Client: The target is a HEAT repeat domain-containing protein from unclassified Deltaproteobacteria.

Target sequence: MGQAEVQAFETSLIRDEERAVELAQRLTPEELFPLLTKYAKPVHPFGTRERVLGCLSQSEDERAVELLVTFLTPLATNDELRAQAAAVLADRNCGPVADELFDIIGRDVHRLLQLAPTLIGLSRAGGSRCRATLEGLRADLATLNAMTDAALEELEVIA

Starting minibinder: MSKRLMRYILRRLRAVIERGLRKGWRRSYIYFQLYKEAKRITDDPLVIFNAMRAARRLLDELERR

Predicted starting complex, target first:
């Protein structure tokens, strides 16, 4: 791939997802992944970073899974990009990044459990907002439980 | 959640799958587009999660054909 094709790819990341995905397939992994790593950084606009996720989604290279996981960390700084990356990873073999995923999930669960005693303190504020917040949390926990149950079912099917 | 909402979402997701298969998109890129389509319809994370699981099964069926 020549310098002109690299430049066309970089330009497409700014505006044109389907063109970026097409051009990315023409680059070698050694050309592609340094560029995707560069434009995945939070300094870049949401649209550019979303198009990087699109290119990663189309790539079968193991480096794509590694870079997708970086969108799950605090450095991602964007909840929607995190959710998009998580959705793509649900379709990928995460074995090569399993330890990283275990650490991310475990850290988030641990942080939530550390804050849980404040729920009683929160109840002292009273009122409809407090009730709505507590009921919303209960619904979110039920949702997470349902997602965990689904993952366990998938594990049983594979075994 | 409403069975009618899920049927509507899955109808829209089927269209995305069929378009992606025609365009030669990889599974993971189709899945990326499926998530974005579901998110345009609802913000409920459980509905999205279940819709994506159902869409994955539908994609498996359509690829076998």
């Amino acid at each position: 791939m020549g310098q002109a094709e690299v430049q066309a790819f970089e330009t497409s990341l700014i505006r044109d997802e389907e063109r970026a995905v097409e051009l990315a397939q023409r680059l070698t992994p050694e050309e592609l992944f340094p560029l995707l790593t560069k434009y995945a950084k939070p300094v870049h606009p949401f649209g550019t970073r979303e198009r990087v996720l699109g290119c990663l989604s189309q790539s079968e290279d193991e480096r794509a899974v590694e870079l997708l996981v970086t969108f799950l960390t605090p450095l991602a700084t964007n909840d929607e990009l995190r959710a998009q990356a998580a959705a793509v990873l649900a379709d990928r073999n995460c074995g090569p990044v399993a330890d990283e995923l275990f650490d991310i999930i475990g850290r988030d669960v641990h942080r939530l459990l550390q804050l849980a005693p404040t729920l009683i303190g929160l109840s002292r504020a009273g009122g409809s907002r407090c009730r709505a917040t507590l009921e919303g949390l209960r619904a979110d926990l039920a949702t997470l439980n349902a997602m965990t149950d689904a993952a366990l079912e998938e594990l049983e099917v594979i075994a | 959640m409403s069975k009618r909402l899920m049927r509507y979402i899955l109808r829209r997701l089927r269209a995305v799958i069929e378009r992606g298969l025609r365009k030669g998109w990889r599974r993971s890129y189709i899945y990326f587009q499926l998530y974005k389509e579901a998110k345009r319809i609802t913000d409920d994370p459980l509905v999205i999660f279940n819709a994506m699981r159902a869409a994955r099964r539908l994609l498996d069926e359509l690829e076998r054909r």

Consultant: Every structure and outcome here is a computer prediction, with nothing measured in a lab.

Client: The first round changes the binder's tyrosine 35 to phenylalanine and lysine 39 to methionine. What happens?

Consultant: The pair is predicted to be harmful, so the starting design remains the current lead. Phe35 rests against the target's Ala83, Gln84 and Ala87 just as tyrosine does, but uncharged Met39 loses the salt bridge to target Glu80. That loss may be the cost, though neither substitution is tested alone.

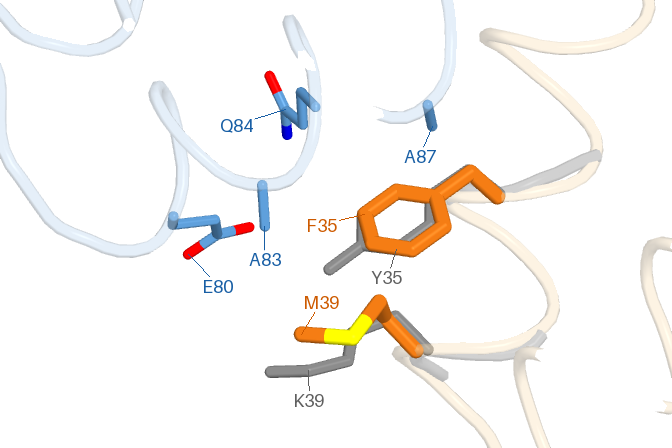
Tyrosine 35 to phenylalanine and lysine 39 to methionine, with old side chains gray, new ones orange, and target Glu80, Ala83, Gln84 and Ala87 blue. Each close-up shows one of several predicted models, with close polar atoms joined by dashes; only those that persist from model to model count as bonds in the text.

Client: What about arginine 53 to histidine?

Consultant: It is predicted to be harmless, but brings no gain and is not kept. Arg53, in the binder's third helix, leans on target Ala150, while the shorter histidine finds no lasting partner. That contact seems dispensable.

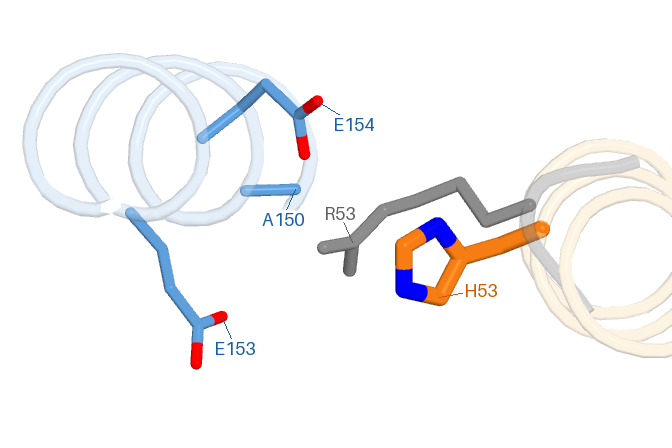
Arginine 53 to histidine, beside target Ala150, Glu153 and Glu154.

Client: And phenylalanine 32 to tyrosine with phenylalanine 49 to asparagine?

Consultant: Together they are predicted to be harmful, and both are dropped. Phe32, in the binder's second helix, sits among target Glu50, Leu53, Gly54, Ser57, Gln84 and Val88. Tyrosine adds hydrogen bonds to target Glu17 and the Glu50 backbone but leaves Gln84. Meanwhile, small, polar Asn49 gives up most of the ring's packing against target Met147 and Ala150. Either change could be responsible.

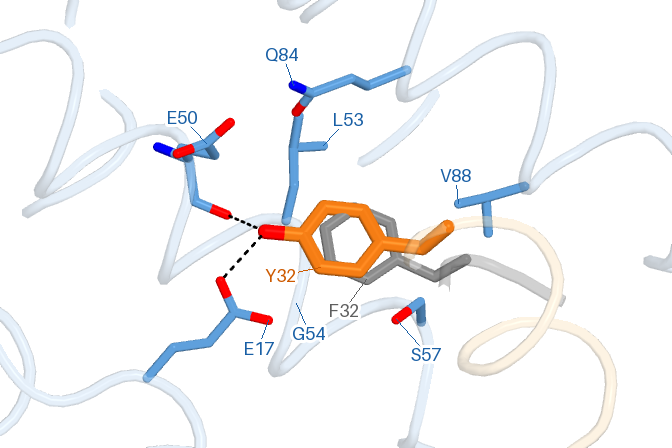
Phenylalanine 32 to tyrosine, among target residues including Glu17, Glu50, Leu53 and Val88.

Client: How do arginine 26 to lysine and proline 45 to lysine fare?

Consultant: This combination is predicted to be helpful and becomes the current lead. In the binder's loop, Lys26 preserves arginine's backbone hydrogen bond to target Gln58 and its salt bridge to Glu60. Lys45, like the proline, only grazes the target around Met147. Replacing proline might favor the third helix, but these contacts don't explain the gain.

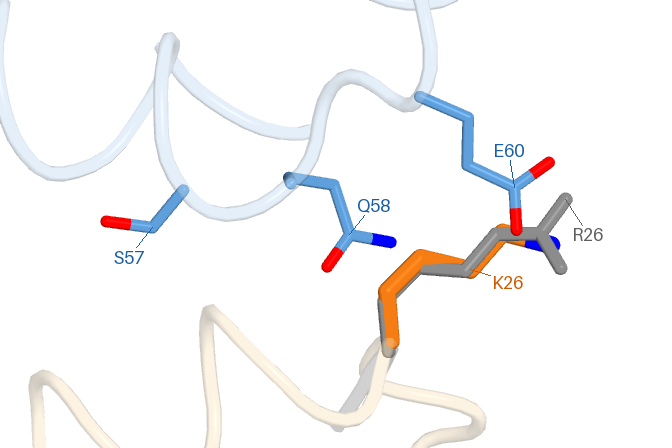
Arginine 26 to lysine, near target Ser57, Gln58 and Glu60.

Client: What does arginine 56 to phenylalanine do?

Consultant: It is predicted to be very harmful and is discarded. In the current lead, Arg56 reaches from the third helix to form a salt bridge with target Glu154. Phenylalanine cannot pair with that charge and makes no consistent contact. This round alone cannot separate losing the bridge from adding a water-avoiding ring.

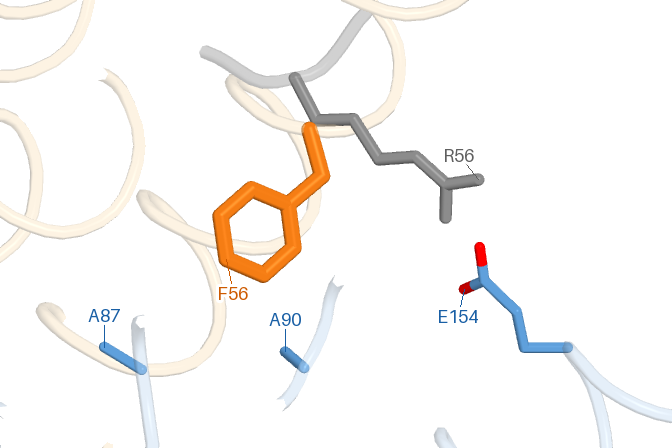
Arginine 56 to phenylalanine, with target Ala87, Ala90 and Glu154.

Client: Suppose phenylalanine 32 to tyrosine comes with lysine 36 to tyrosine?

Consultant: That is predicted to be severely harmful, so the current lead stands. The binder can no longer be placed reliably, leaving no new contacts to interpret. Its Lys36 ordinarily bridges target Glu17 and Glu50, so removing that charge is a plausible cause, but Tyr32 may contribute too.

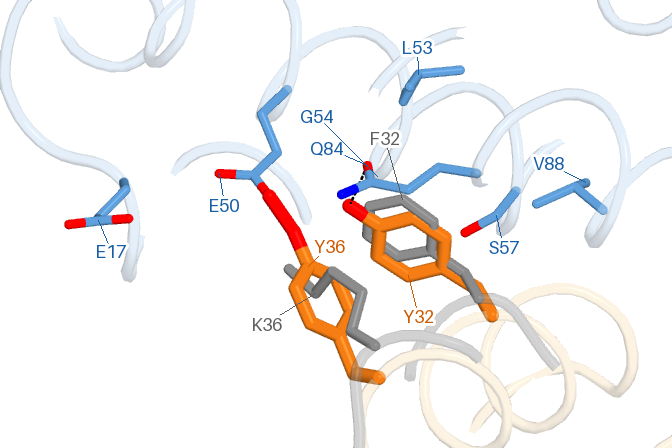
Phenylalanine 32 to tyrosine and lysine 36 to tyrosine, with target residues including Glu17, Glu50 and Gln84.

Client: How about lysine 26 to alanine plus lysine 36 to arginine?

Consultant: These are predicted to be harmless, without enough benefit to be adopted. Ala26 loses the salt bridge to target Glu60 but retains the backbone hydrogen bond to Gln58, which needs no long side chain. Arg36 still pairs with target Glu17 and Glu50. The charge at binder position 26 therefore looks optional.

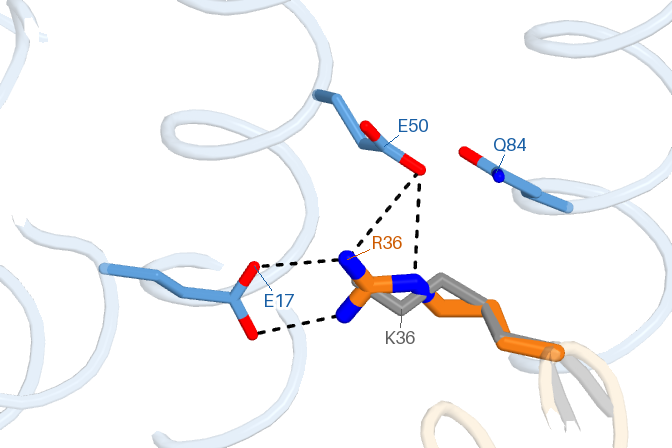
Lysine 36 to arginine, facing target Glu17, Glu50 and Gln84.

Client: What comes of arginine 56 to lysine?

Consultant: The swap is predicted to be harmless, and the current lead is unchanged. Lysine also loses the bridge to target Glu154, with nothing in its place. This suggests that phenylalanine's penalty comes from its ring or its lack of charge, more than from losing that particular bridge.

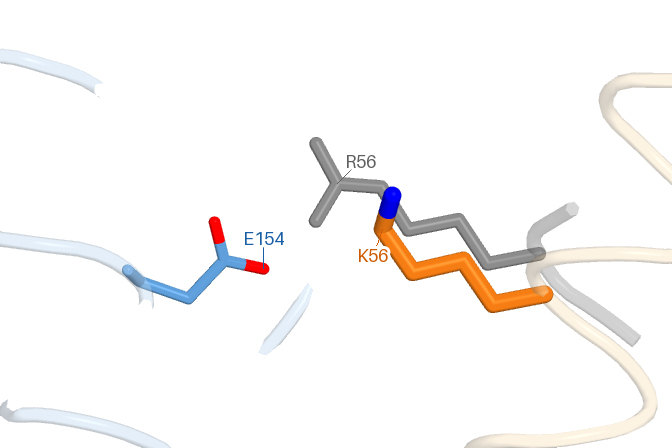
Arginine 56 to lysine, with target Glu154.

Client: And arginine 27 to lysine alongside phenylalanine 32 to glutamate?

Consultant: They are predicted to be strongly harmful, and neither is retained. Lys27 maintains the salt bridge to target Asp91. Glu32 gains a hydrogen bond to target Ser57, but puts a negative charge against nonpolar Leu53 and Val88 and close to acidic Glu17. That mismatch is the likelier cause, although it isn't isolated.

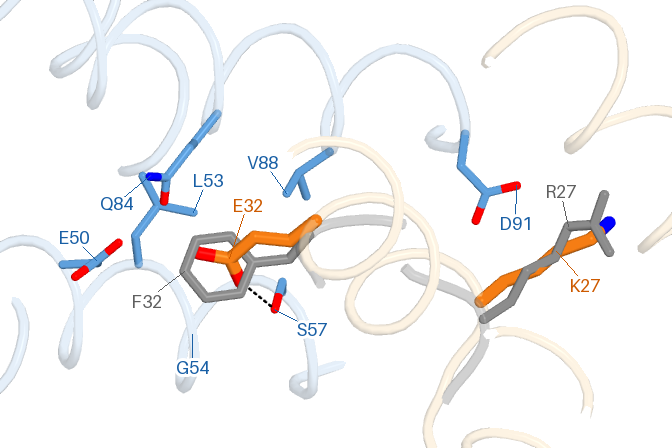
Arginine 27 to lysine and phenylalanine 32 to glutamate, with target residues including Leu53, Val88 and Asp91.

Client: What about arginine 27 to leucine by itself?

Consultant: Leucine is predicted to be harmful, so arginine stays. Early in the second helix, Arg27 lies against target Asp91 and pairs with its charge, whereas neutral leucine hardly reaches it. The bridge from binder Arg56 to target Glu154 also disappears. A positive side chain appears to suit position 27.

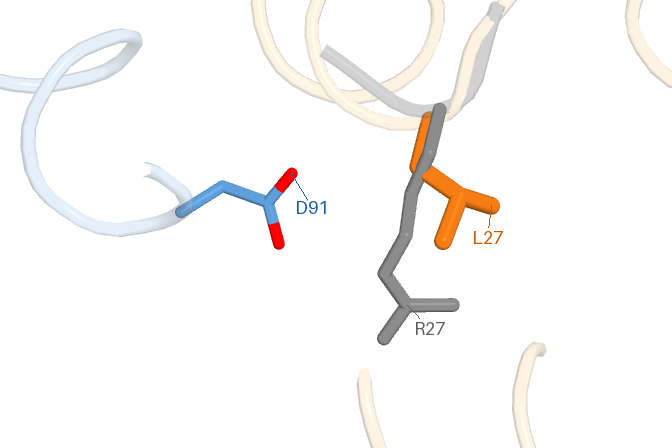
Arginine 27 to leucine, next to target Asp91.

Client: How does tyrosine 31 to isoleucine turn out?

Consultant: It is predicted to be helpful and joins the current lead. Both side chains touch target Asp91, but their neighbors rearrange. Binder Ser28 stops hydrogen bonding to that aspartate, and binder Arg56 settles against it, leaving target Glu154. The smaller isoleucine may let the helices seat differently, though the contacts offer no clear reason.

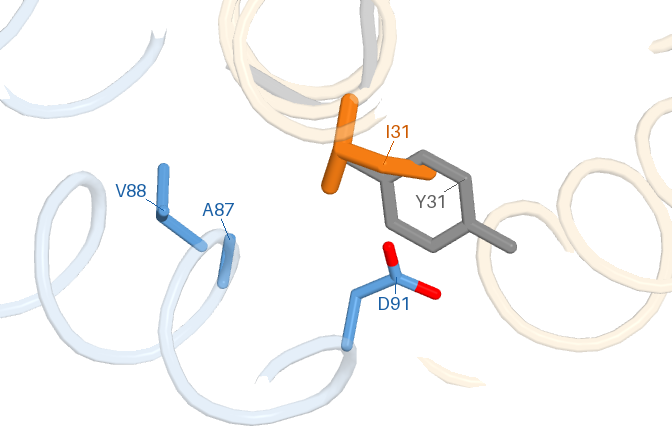
Tyrosine 31 to isoleucine, near target Ala87, Val88 and Asp91.

Client: And lysine 36 to arginine, now alone?

Consultant: On its own it is predicted to be harmless, and lysine is kept. Arginine holds the salt bridges to target Glu17 and Glu50 while shedding lysine's packing against Glu50 and Gln84. Charge seems to matter more than exact shape here.

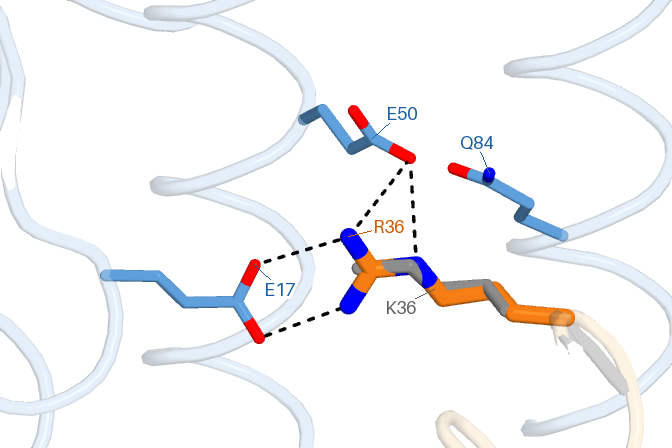
Lysine 36 to arginine, beside target Glu17, Glu50 and Gln84.

Client: What follows from serine 28 to glycine?

Consultant: This substitution is predicted to be helpful and is carried forward. Ser28, in the second helix, presses against target Ser57, which glycine only brushes. Packing also drops away between binder Lys26 and target Glu60, and between binder Tyr29 and target Ser57. Glycine usually destabilizes helices, so the benefit might reflect relief of crowding, but lost contacts alone don't establish that.

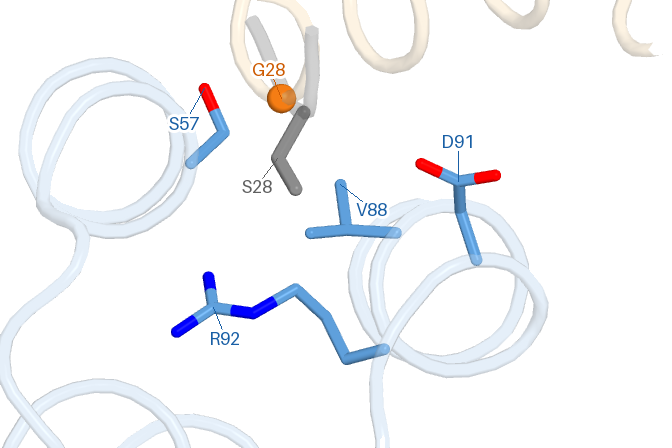
Serine 28 to glycine, with target Ser57, Val88, Asp91 and Arg92.

Client: What about phenylalanine 32 to leucine?

Consultant: Leucine is predicted to be harmless, though it doesn't displace the current lead. It loses touch with target Gly54 but still covers Leu53, Ser57, Gln84 and Val88. This patch apparently accepts a sizeable nonpolar side chain without requiring a ring.

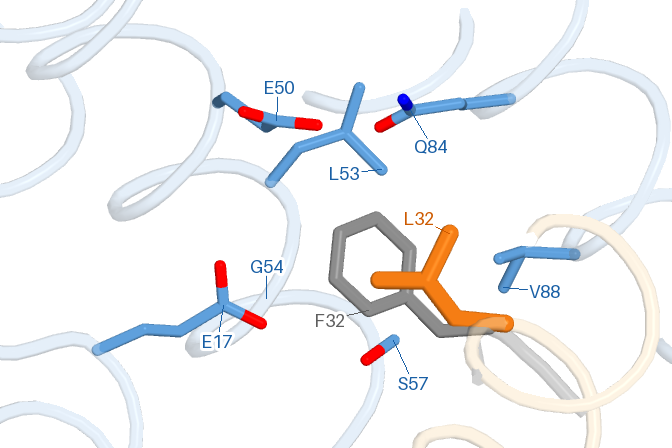
Phenylalanine 32 to leucine, among target residues including Leu53, Gly54, Ser57 and Val88.

Client: And tyrosine 29 to phenylalanine?

Consultant: Removing the hydroxyl is predicted to be harmless, and tyrosine stays. The hydrogen bonds to target Glu17 and the Ser57 backbone go, as does contact with Gln58, yet the ring still lies on Glu17, Val21 and Gly54. Ring packing probably supplies most of this position's value.

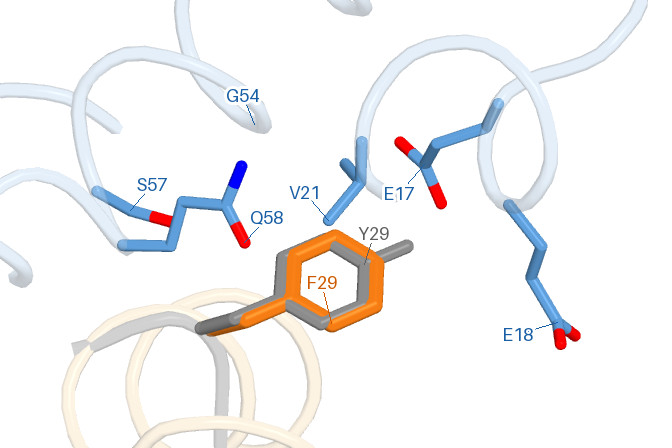
Tyrosine 29 to phenylalanine, with target residues including Glu17, Val21 and Gly54.

Client: How does lysine 39 to arginine do?

Consultant: It too is predicted to be harmless and is left out. In the current lead, Lys39 simply touches target Glu80, and arginine adds a salt bridge there. The bridge brings no evident gain, perhaps because water competes for those charges.

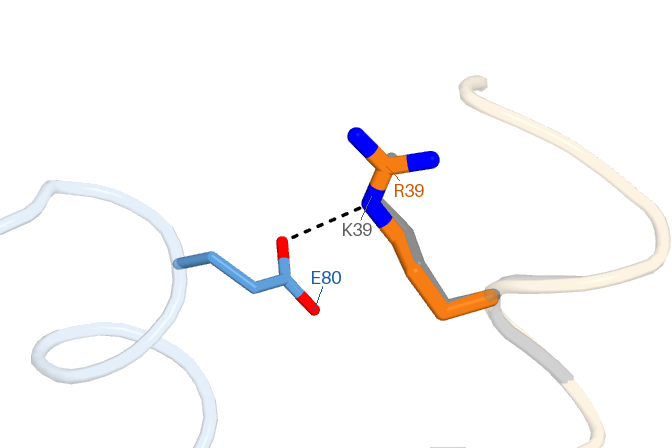
Lysine 39 to arginine, beside target Glu80.

Client: Which design comes out best overall?

Consultant: The one combining arginine 26 to lysine, proline 45 to lysine, tyrosine 31 to isoleucine and serine 28 to glycine. It is predicted to be far better than the start, with a confidently modelled interface.

Final sequence: MSKRLMRYILRRLRAVIERGLRKGWKRGYIIFQLYKEAKRITDDKLVIFNAMRAARRLLDELERR

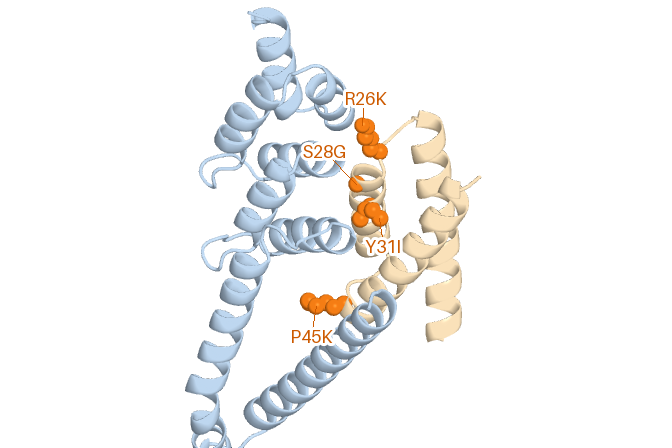
The whole final complex, with the target pale blue, the binder pale orange and side chains that differ from the start as orange spheres.

Client: So what does this target want from a binder?

Consultant: The predictions favor a second helix with a nonpolar center flanked by positive charges. That means a ring at binder position 29 against target Val21 and Gly54, and phenylalanine or leucine at 32 against target Leu53 and Val88. Around them, binder Arg27 pairs with target Asp91, and lysine or arginine at 36 with target Glu17 and Glu50.

On the binder, they also favor glycine at 28, isoleucine at 31, and lysines at 26 and 45 taken together. Tyr35, a positive residue at 39 and Phe49 seem worth keeping, though the evidence for that comes from paired substitutions.

They disfavor leucine at 27 and phenylalanine at 56, and, less certainly, glutamate or tyrosine at 32 and tyrosine at 36. Extra hydrogen bonds or salt bridges do not by themselves promise a better predicted interface.